# Side-chain replacements in a nanobody against YjcQ

The target is the YjcQ protein from Coriobacteriia, or possibly one domain of it.

Target sequence: MARDDMHVIMYTILKYLYECLKSGIDPDPLKFSAEALGINERYWTAIVADLANRGYIRGVVVVHKPSGDVVQVVNPSVTIEGVEFMMENSMMQKALDFVKEAKSAIPFV

The site is a largely helical surface bordered by loops, including stretches near both ends of the chain. The binder is a nanobody, a single antibody domain with three variable loops, CDR1 to CDR3.

Starting nanobody: QLQLVESGGGLVQAGGSMRLSCAASHNILGYIMGWHRQAPGKQRELVAKILVDVTAYADSVKGRFTISRDNTKNTVYLQMNSLKVEDTAVYYCAALRIYTFEDYWGQGTQVTVSS

The two are predicted to dock like this:
Amino acid sequence: MARDDMHVIMYTILKYLYECLKSGIDPDPLKFSAEALGINERYWTAIVADLANRGYIRGVVVVHKPSGDVVQVVNPSVTIEGVEFMMENSMMQKALDFVKEAKSAIPFV
Amino acid sequence: QLQLVESGGGLVQAGGSMRLSCAASHNILGYIMGWHRQAPGKQRELVAKILVDVTAYADSVKGRFTISRDNTKNTVYLQMNSLKVEDTAVYYCAALRIYTFEDYWGQGTQVTVSS
Repeated sequence: MARDDMHVIMYTILKYLYECLKSGIDPDPLKFSAEALGINERYWTAIVADLANRGYIRGVVVVHKPSGDVVQVVNPSVTIEGVEFMMENSMMQKALDFVKEAKSAIPFV
Repeated sequence: QLQLVESGGGLVQAGGSMRLSCAASHNILGYIMGWHRQAPGKQRELVAKILVDVTAYADSVKGRFTISRDNTKNTVYLQMNSLKVEDTAVYYCAALRIYTFEDYWGQGTQVTVSS
């Protein structure tokens, strides 16, 4: 399977929000901004909007404009559905398996 | 530009333990963080890597070394237990951006395990 960076990015966002929830810490949206994740704003917007539309995160407002969708992150949190998706989704688990393959010893390939 | 600074290296007797730290200048959430090592006359090799909470280890260190990160700091750790003389190397902290594969390296810290 080709490297699946979308599911890795989704995992990173969901896991961060889940850790904040468990720790009683308010999430910082800047920690998972497009810049922080090293992806372009349109790709980031698509990922976060999809997570929100599917009910995996809340505290995100998707504004539909003629120029395109805009995402506003106000008070983000992961939902129970988001936690289940993070833990049980087969494509996500396959994407994370590439991270777990230490046998290659390829340094950050 | 992300900067990585290792600390915690030194001299330790075989069978002993040591904890290495890697302080990052920026938020590391969007990076695969890792430790590599290079023994004299050998090629640099991966020791351990971590993406959020997902870890992987070289076979030679499984069960003895643990990589972790501090959720409240931009810091990654390598706990090294049951150290062997063959663990003697310069240990490098490294970071890899998930999407672009841009990598960043620290200057390294020497670990010397004496018999």

Numbering runs sequentially along each chain and follows no antibody scheme. All the complexes are models, and every binding outcome is predicted from them rather than measured.

At the outset, the binder's CDR1 lies against target Thr12, Tyr16 and Lys31, while CDR2 spans target Tyr11, Lys15, Val99 and Lys100. CDR3 reaches the target's N-terminus and the region around Gly38, and joins the framework in covering target Phe108. Each variant is built on and compared with the template, the best design so far.

## Lys49Trp and Phe101Gln

Owing to Lys49Trp and Phe101Gln, the complex is predicted to weaken. In CDR2, Lys49 only grazes target Phe98, Val99 and Ala102, whereas tryptophan rests on Val99 and Val109. In CDR3, residue 101 leaves target Arg3 for Ala105. The binder shifts and its Asp53 loses a hydrogen bond to target Tyr11, so the new packing may come at the expense of CDR2's fit.

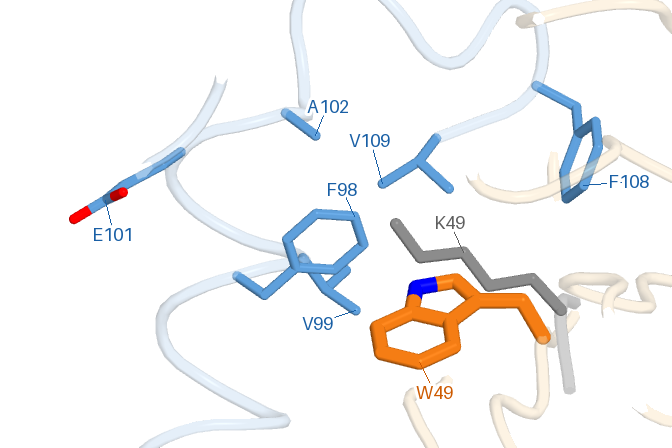
Lys49Trp near target Val99 and Val109, with the old side chain gray, the new one orange and target residues blue. The close-ups each come from a single predicted structure, whose polar contacts are dashed; some don't hold up in repeat predictions, and the text doesn't count them.

## Ile32Tyr and Gly34Asp

Against the template, the Ile32Tyr and Gly34Asp variant loses heavily on predicted affinity. Both CDR1 positions originally lie at the edge of target Phe108, and the variant cannot be placed reliably. Extra bulk or a charge beside that ring could be responsible.

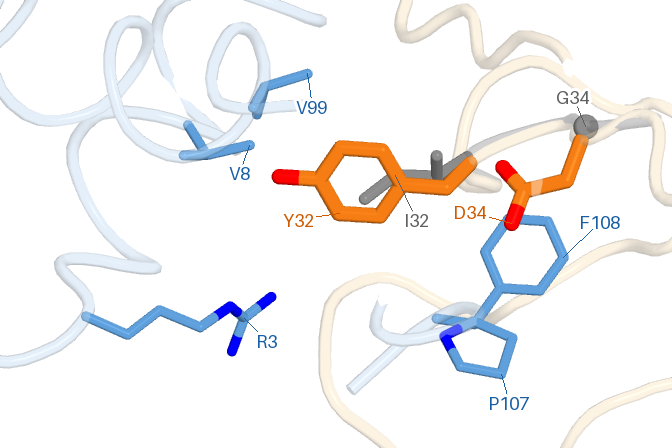
Ile32Tyr and Gly34Asp laid onto the template's pose, near target Val99 and Phe108.

## Leu29Val

Assuming the binder acquires Leu29Val, the complex is expected to be far less stable. Leu29 in CDR1 nestles against target Thr12, Tyr16 and Lys31, and with valine no convincing pose emerges. Valine is hydrophobic too, but shorter and branched nearer the backbone, which suggests that reach matters here.

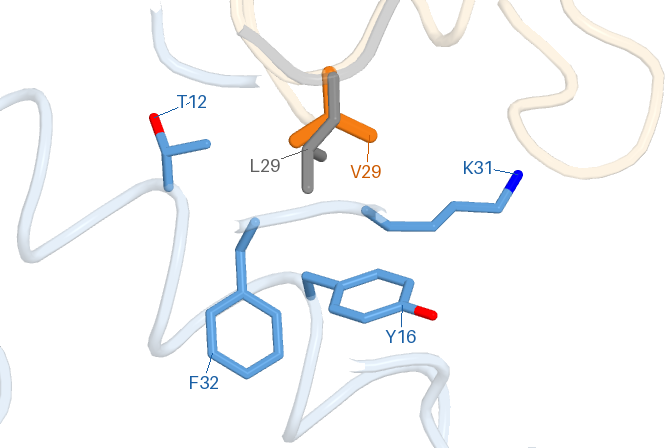
Leu29Val superimposed on the template's pose, beside target Thr12, Tyr16 and Lys31.

## Ala56Ser

With Ala56Ser, predicted binding holds about steady. This CDR2 residue keeps its contact with target Lys100, adds Ala102 and hydrogen-bonds to the Val99 backbone. Binder Arg97 meanwhile loses its bond to the backbone of target Glu35, perhaps offsetting the gain. The template keeps alanine.

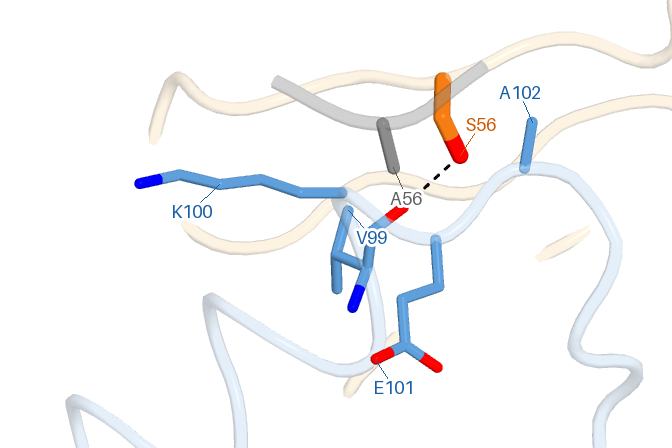
Ala56Ser beside target Val99, Lys100 and Ala102.

## Leu29Ser

Leu29Ser weakens the modelled complex severely. No dependable pose remains to compare with leucine's packing on target Thr12, Tyr16 and Lys31. A small, polar serine presumably cannot cover that surface.

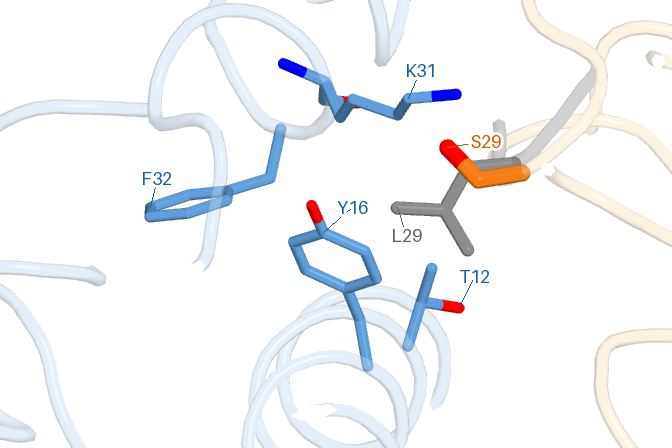
Leu29Ser laid onto the template's pose, near target Thr12, Tyr16 and Phe32.

## Leu29Thr, Leu51Ser and Val52Ile

The variant combining Leu29Thr, Leu51Ser and Val52Ile falls far behind the template in predicted affinity. Besides shortening residue 29, it alters CDR2 where Leu51 meets target Val99 and Val52 meets target Thr12 and Lys15. Its placement is uncertain. Trading leucines for small polar residues is a plausible cause, though no replacement is isolated.

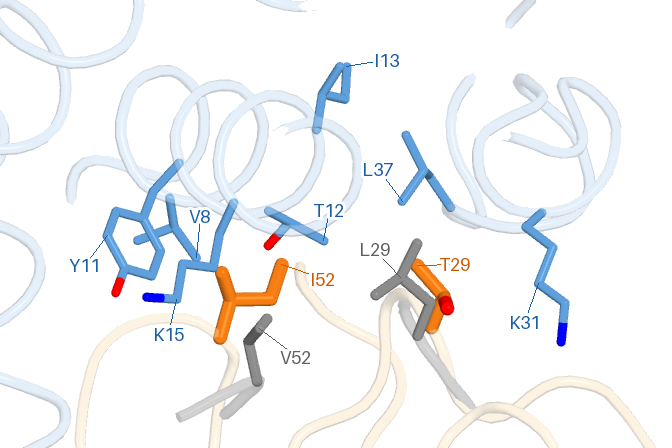
Leu29Thr and Val52Ile overlaid on the template's pose, near target Thr12, Lys15 and Lys31.

## Lys49His and Ile98Leu

If the binder takes on Lys49His and Ile98Leu, the complex is predicted to be much less stable. Lys49 has only glancing contacts, but Ile98 in CDR3 sits against target Val8, and its backbone hydrogen-bonds to target Arg3. Without a trustworthy pose, the contacts cannot tell us which replacement does the damage.

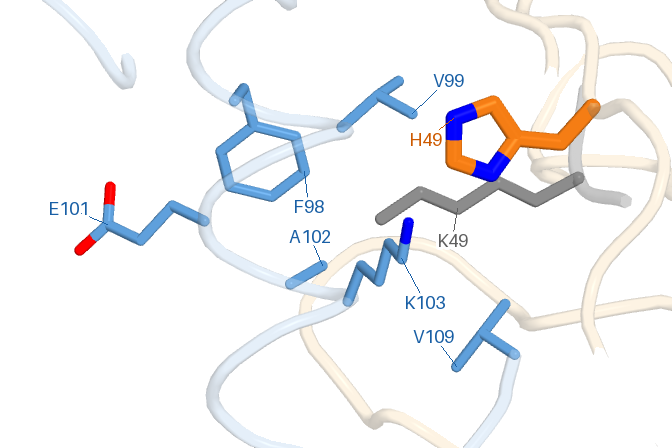
Lys49His near target Phe98, Val99 and Ala102.

## Leu29Phe and Thr55Ser

With Leu29Phe and Thr55Ser, computed binding weakens sharply. A ring replaces the leucine facing target Thr12 and Tyr16, and CDR2 loses a methyl group from a residue that just brushes target Lys100. The model settles on no clear arrangement, leaving the cause open. The starting design is still the template.

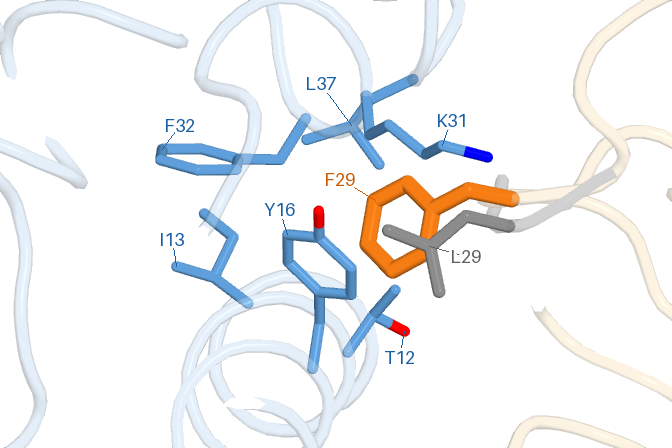
Leu29Phe placed on the template's pose, among target Thr12, Tyr16, Lys31 and Leu37.

## Leu29Phe, Phe101Arg and Asp103Thr

Owing to Leu29Phe, Phe101Arg and Asp103Thr together, the predicted complex strengthens, and this variant becomes the template. Phe29 keeps leucine's partners, target Thr12, Tyr16 and Lys31, so the ring can be accommodated. In CDR3, Thr103 lies against target Phe108, where aspartate had no lasting contact. Arg101 sits near target Arg3, a pairing of like charges that hardly explains a gain.

The pose also shifts, bringing hydrogen bonds from binder Asn27 and Gly30 to the backbone of target Leu30 and Ala36, respectively. This comparison alone cannot divide the credit.

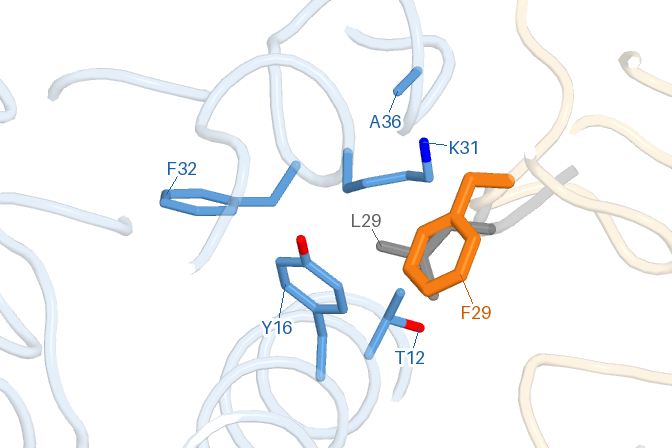
Leu29Phe beside target Thr12, Tyr16, Lys31 and Ala36.

## Leu51Tyr and Thr100Trp

Against the new template, the Leu51Tyr and Thr100Trp variant loses badly on predicted affinity. Leu51 was seen against target Val99, while Thr100 in CDR3 has no consistent partner. The large aromatics may crowd the interface or reshape the loops, but there is no reliable pose in which to check.

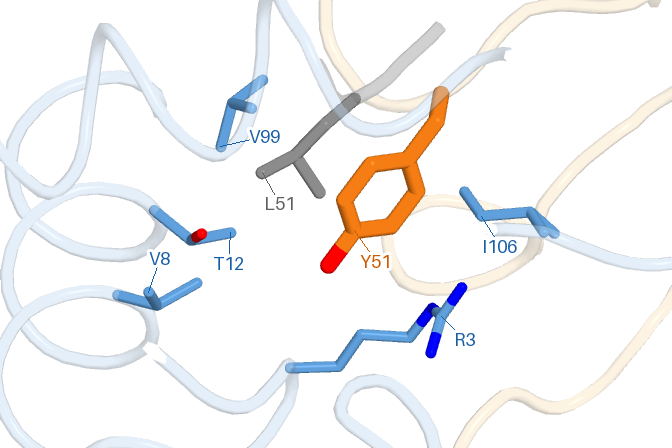
Leu51Tyr near target Val8, Thr12 and Val99.

## Val54Leu, Ala95Glu and Thr100Asn

Should the binder acquire Val54Leu, Ala95Glu and Thr100Asn, the complex is expected to be far less stable. The nanobody docks differently, with residue 54 of CDR2 leaving target Tyr11, Val99 and Lys100 for Leu21, Thr79 and Ile80. Neither new CDR3 residue engages the target steadily. The longer leucine may fit the original site poorly, or glutamate may be unwelcome where Ala95 skirted target Phe108.

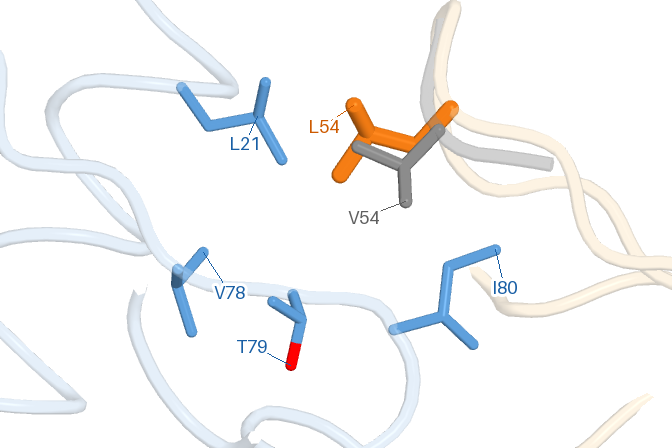
Val54Leu with the old binder laid onto the new pose, near target Leu21, Thr79 and Ile80.

## Thr103Asp

With Thr103Asp, predicted binding weakens, so threonine stays. This reversal isolates one of the earlier replacements. Packing against target Phe108 disappears, and aspartate merely skims Pro107. Despite some new contacts elsewhere, binder Asn27 also loses its bond to target Leu30. Threonine, neutral and carrying a methyl group, is probably the better neighbour for an aromatic ring.

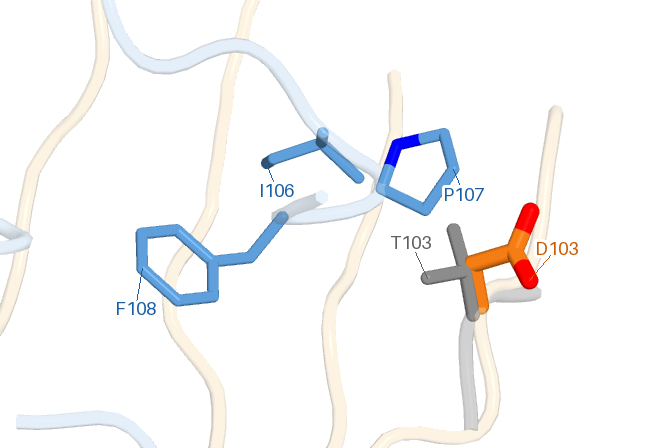
Thr103Asp beside target Pro107 and Phe108.

## Ile98Val

Ile98Val strengthens the modelled complex and is carried into the template. Both side chains contact target Asp5 and Val8, so the contacts do not explain the improvement. Valine may simply fit more easily, keeping isoleucine's branching with one carbon fewer.

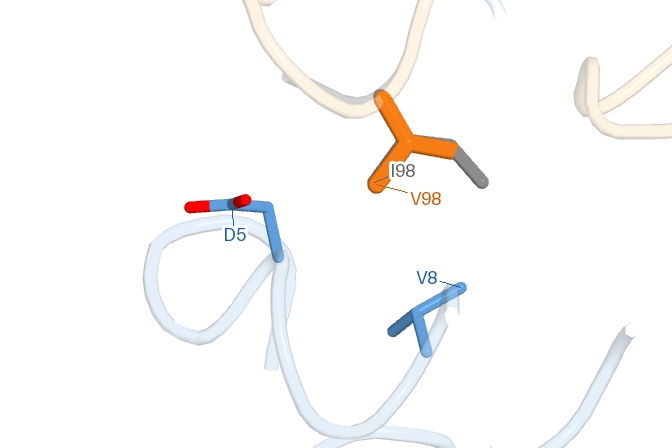
Ile98Val against target Asp5 and Val8.

## Ile28Phe

Against the template, the Ile28Phe variant roughly ties on predicted affinity and is not adopted. Either side chain at this CDR1 position makes only marginal contact with target Ala36, so the ring appears to add little useful surface.

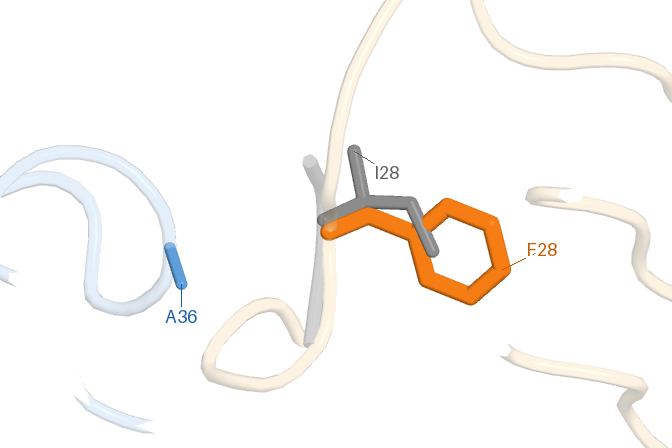
Ile28Phe near target Ala36.

## Phe29Glu and Ala56Asn

Assuming the binder takes Phe29Glu and Ala56Asn, the complex is predicted to be less stable. The pose changes: residue 29 leaves target Thr12 and Tyr16 for Lys22, and residue 56 leaves target Lys100 to hydrogen-bond with Glu81. A carboxylate probably suits the original hydrophobic seat of residue 29 poorly, although asparagine may contribute.

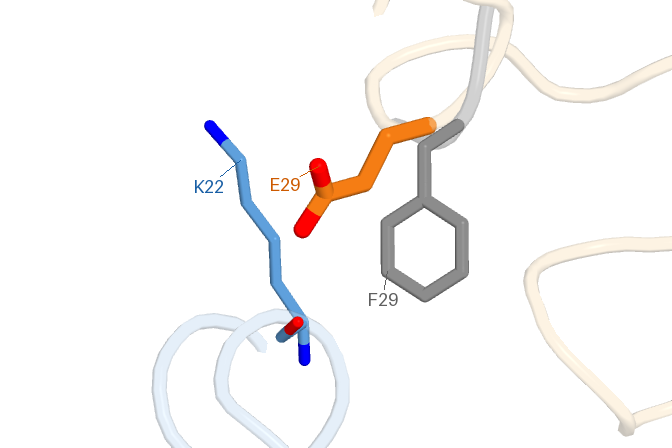
Phe29Glu with the old binder laid onto the new pose, beside target Lys22.

## Ile28Phe and Phe29Leu

With Ile28Phe and Phe29Leu, predicted binding improves, and both enter the template. Leu29 retains target Thr12 and Tyr16, adds Phe32 and Leu37, and forms a backbone-to-backbone hydrogen bond with Ala36. Elsewhere, binder Lys49 gains a bond to the backbone of target Val99. Phe28 remains peripheral and made little difference alone, so leucine likely supplies the gain, perhaps by settling between the helices more readily than a rigid ring.

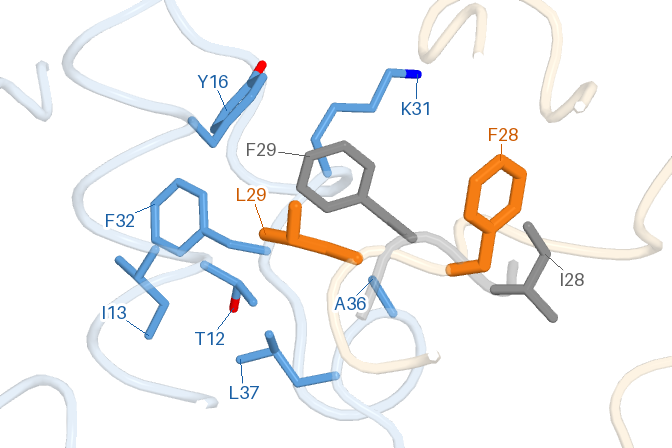
Phe29Leu and Ile28Phe near target Tyr16, Phe32, Ala36 and Leu37.

## Tyr31Asn

Owing to Tyr31Asn, the computed complex weakens greatly, and tyrosine is retained. Tyr31 in CDR1 lies on target Gly38, whereas asparagine finds no stable partner. Binder Asn27 and Leu29 also lose their hydrogen bonds to target Leu30 and Ala36. Glycine leaves the backbone open to a flat ring, and that contact may brace the whole CDR1 loop.

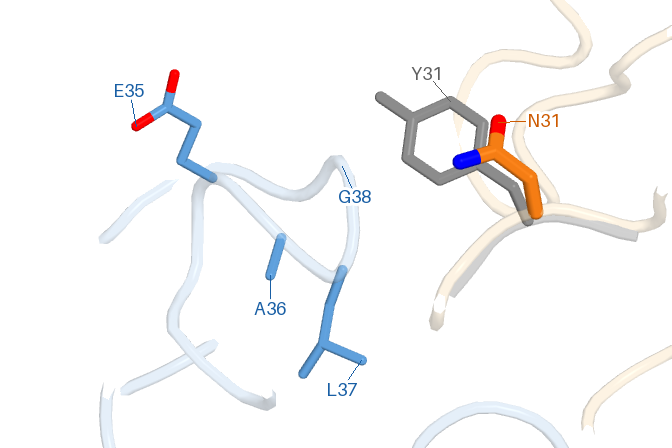
Tyr31Asn beside target Ala36, Leu37 and Gly38.

## Ile28Phe, Ile98Val, Phe101Arg and Asp103Thr combined

The best design overall carries these four replacements, with leucine back at position 29. It is predicted to bind far better than the starting nanobody, and its interface is modelled with confidence.

Final nanobody: QLQLVESGGGLVQAGGSMRLSCAASHNFLGYIMGWHRQAPGKQRELVAKILVDVTAYADSVKGRFTISRDNTKNTVYLQMNSLKVEDTAVYYCAALRVYTRETYWGQGTQVTVSS

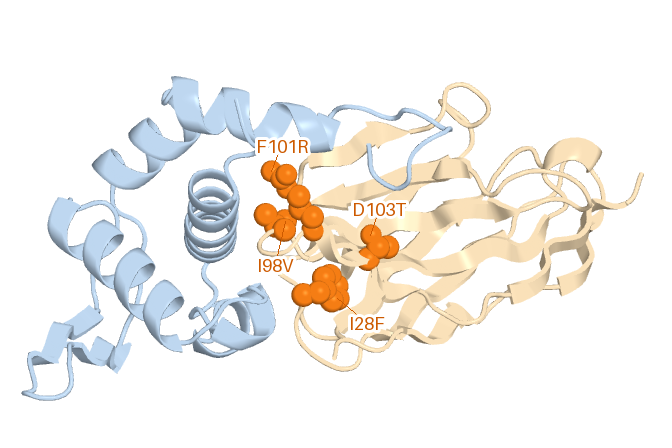
The whole final complex, with the target pale blue, the binder pale orange and the side chains that differ from the start as orange spheres.

The predictions favor a hydrophobic side chain with enough reach at binder position 29, facing target Thr12, Tyr16, Phe32 and Leu37. Leucine appears best and phenylalanine can be tolerated. Nearby, they favor Tyr31 over target Gly38, with CDR1 hydrogen bonds to the target backbone. In CDR3, they prefer valine to isoleucine at 98, against target Asp5 and Val8, and neutral threonine to aspartate at 103, against target Phe108.

The best design also keeps CDR2 intact, with aliphatic residues at 51, 52 and 54, a salt bridge from Asp53 to target Lys15, and Lys49 bonding to the target backbone, although none of these is tested alone. Positions 28 and 56 each tolerate a replacement, and Arg101 has no demonstrated benefit of its own.

The predictions argue most clearly against short side chains at 29, asparagine in place of the ring at 31, and aspartate at 103. More tentatively, because the evidence comes from combined replacements, they discourage a charge at 29, other acidic residues near target Phe108, and added bulk at 49, 51 and 54.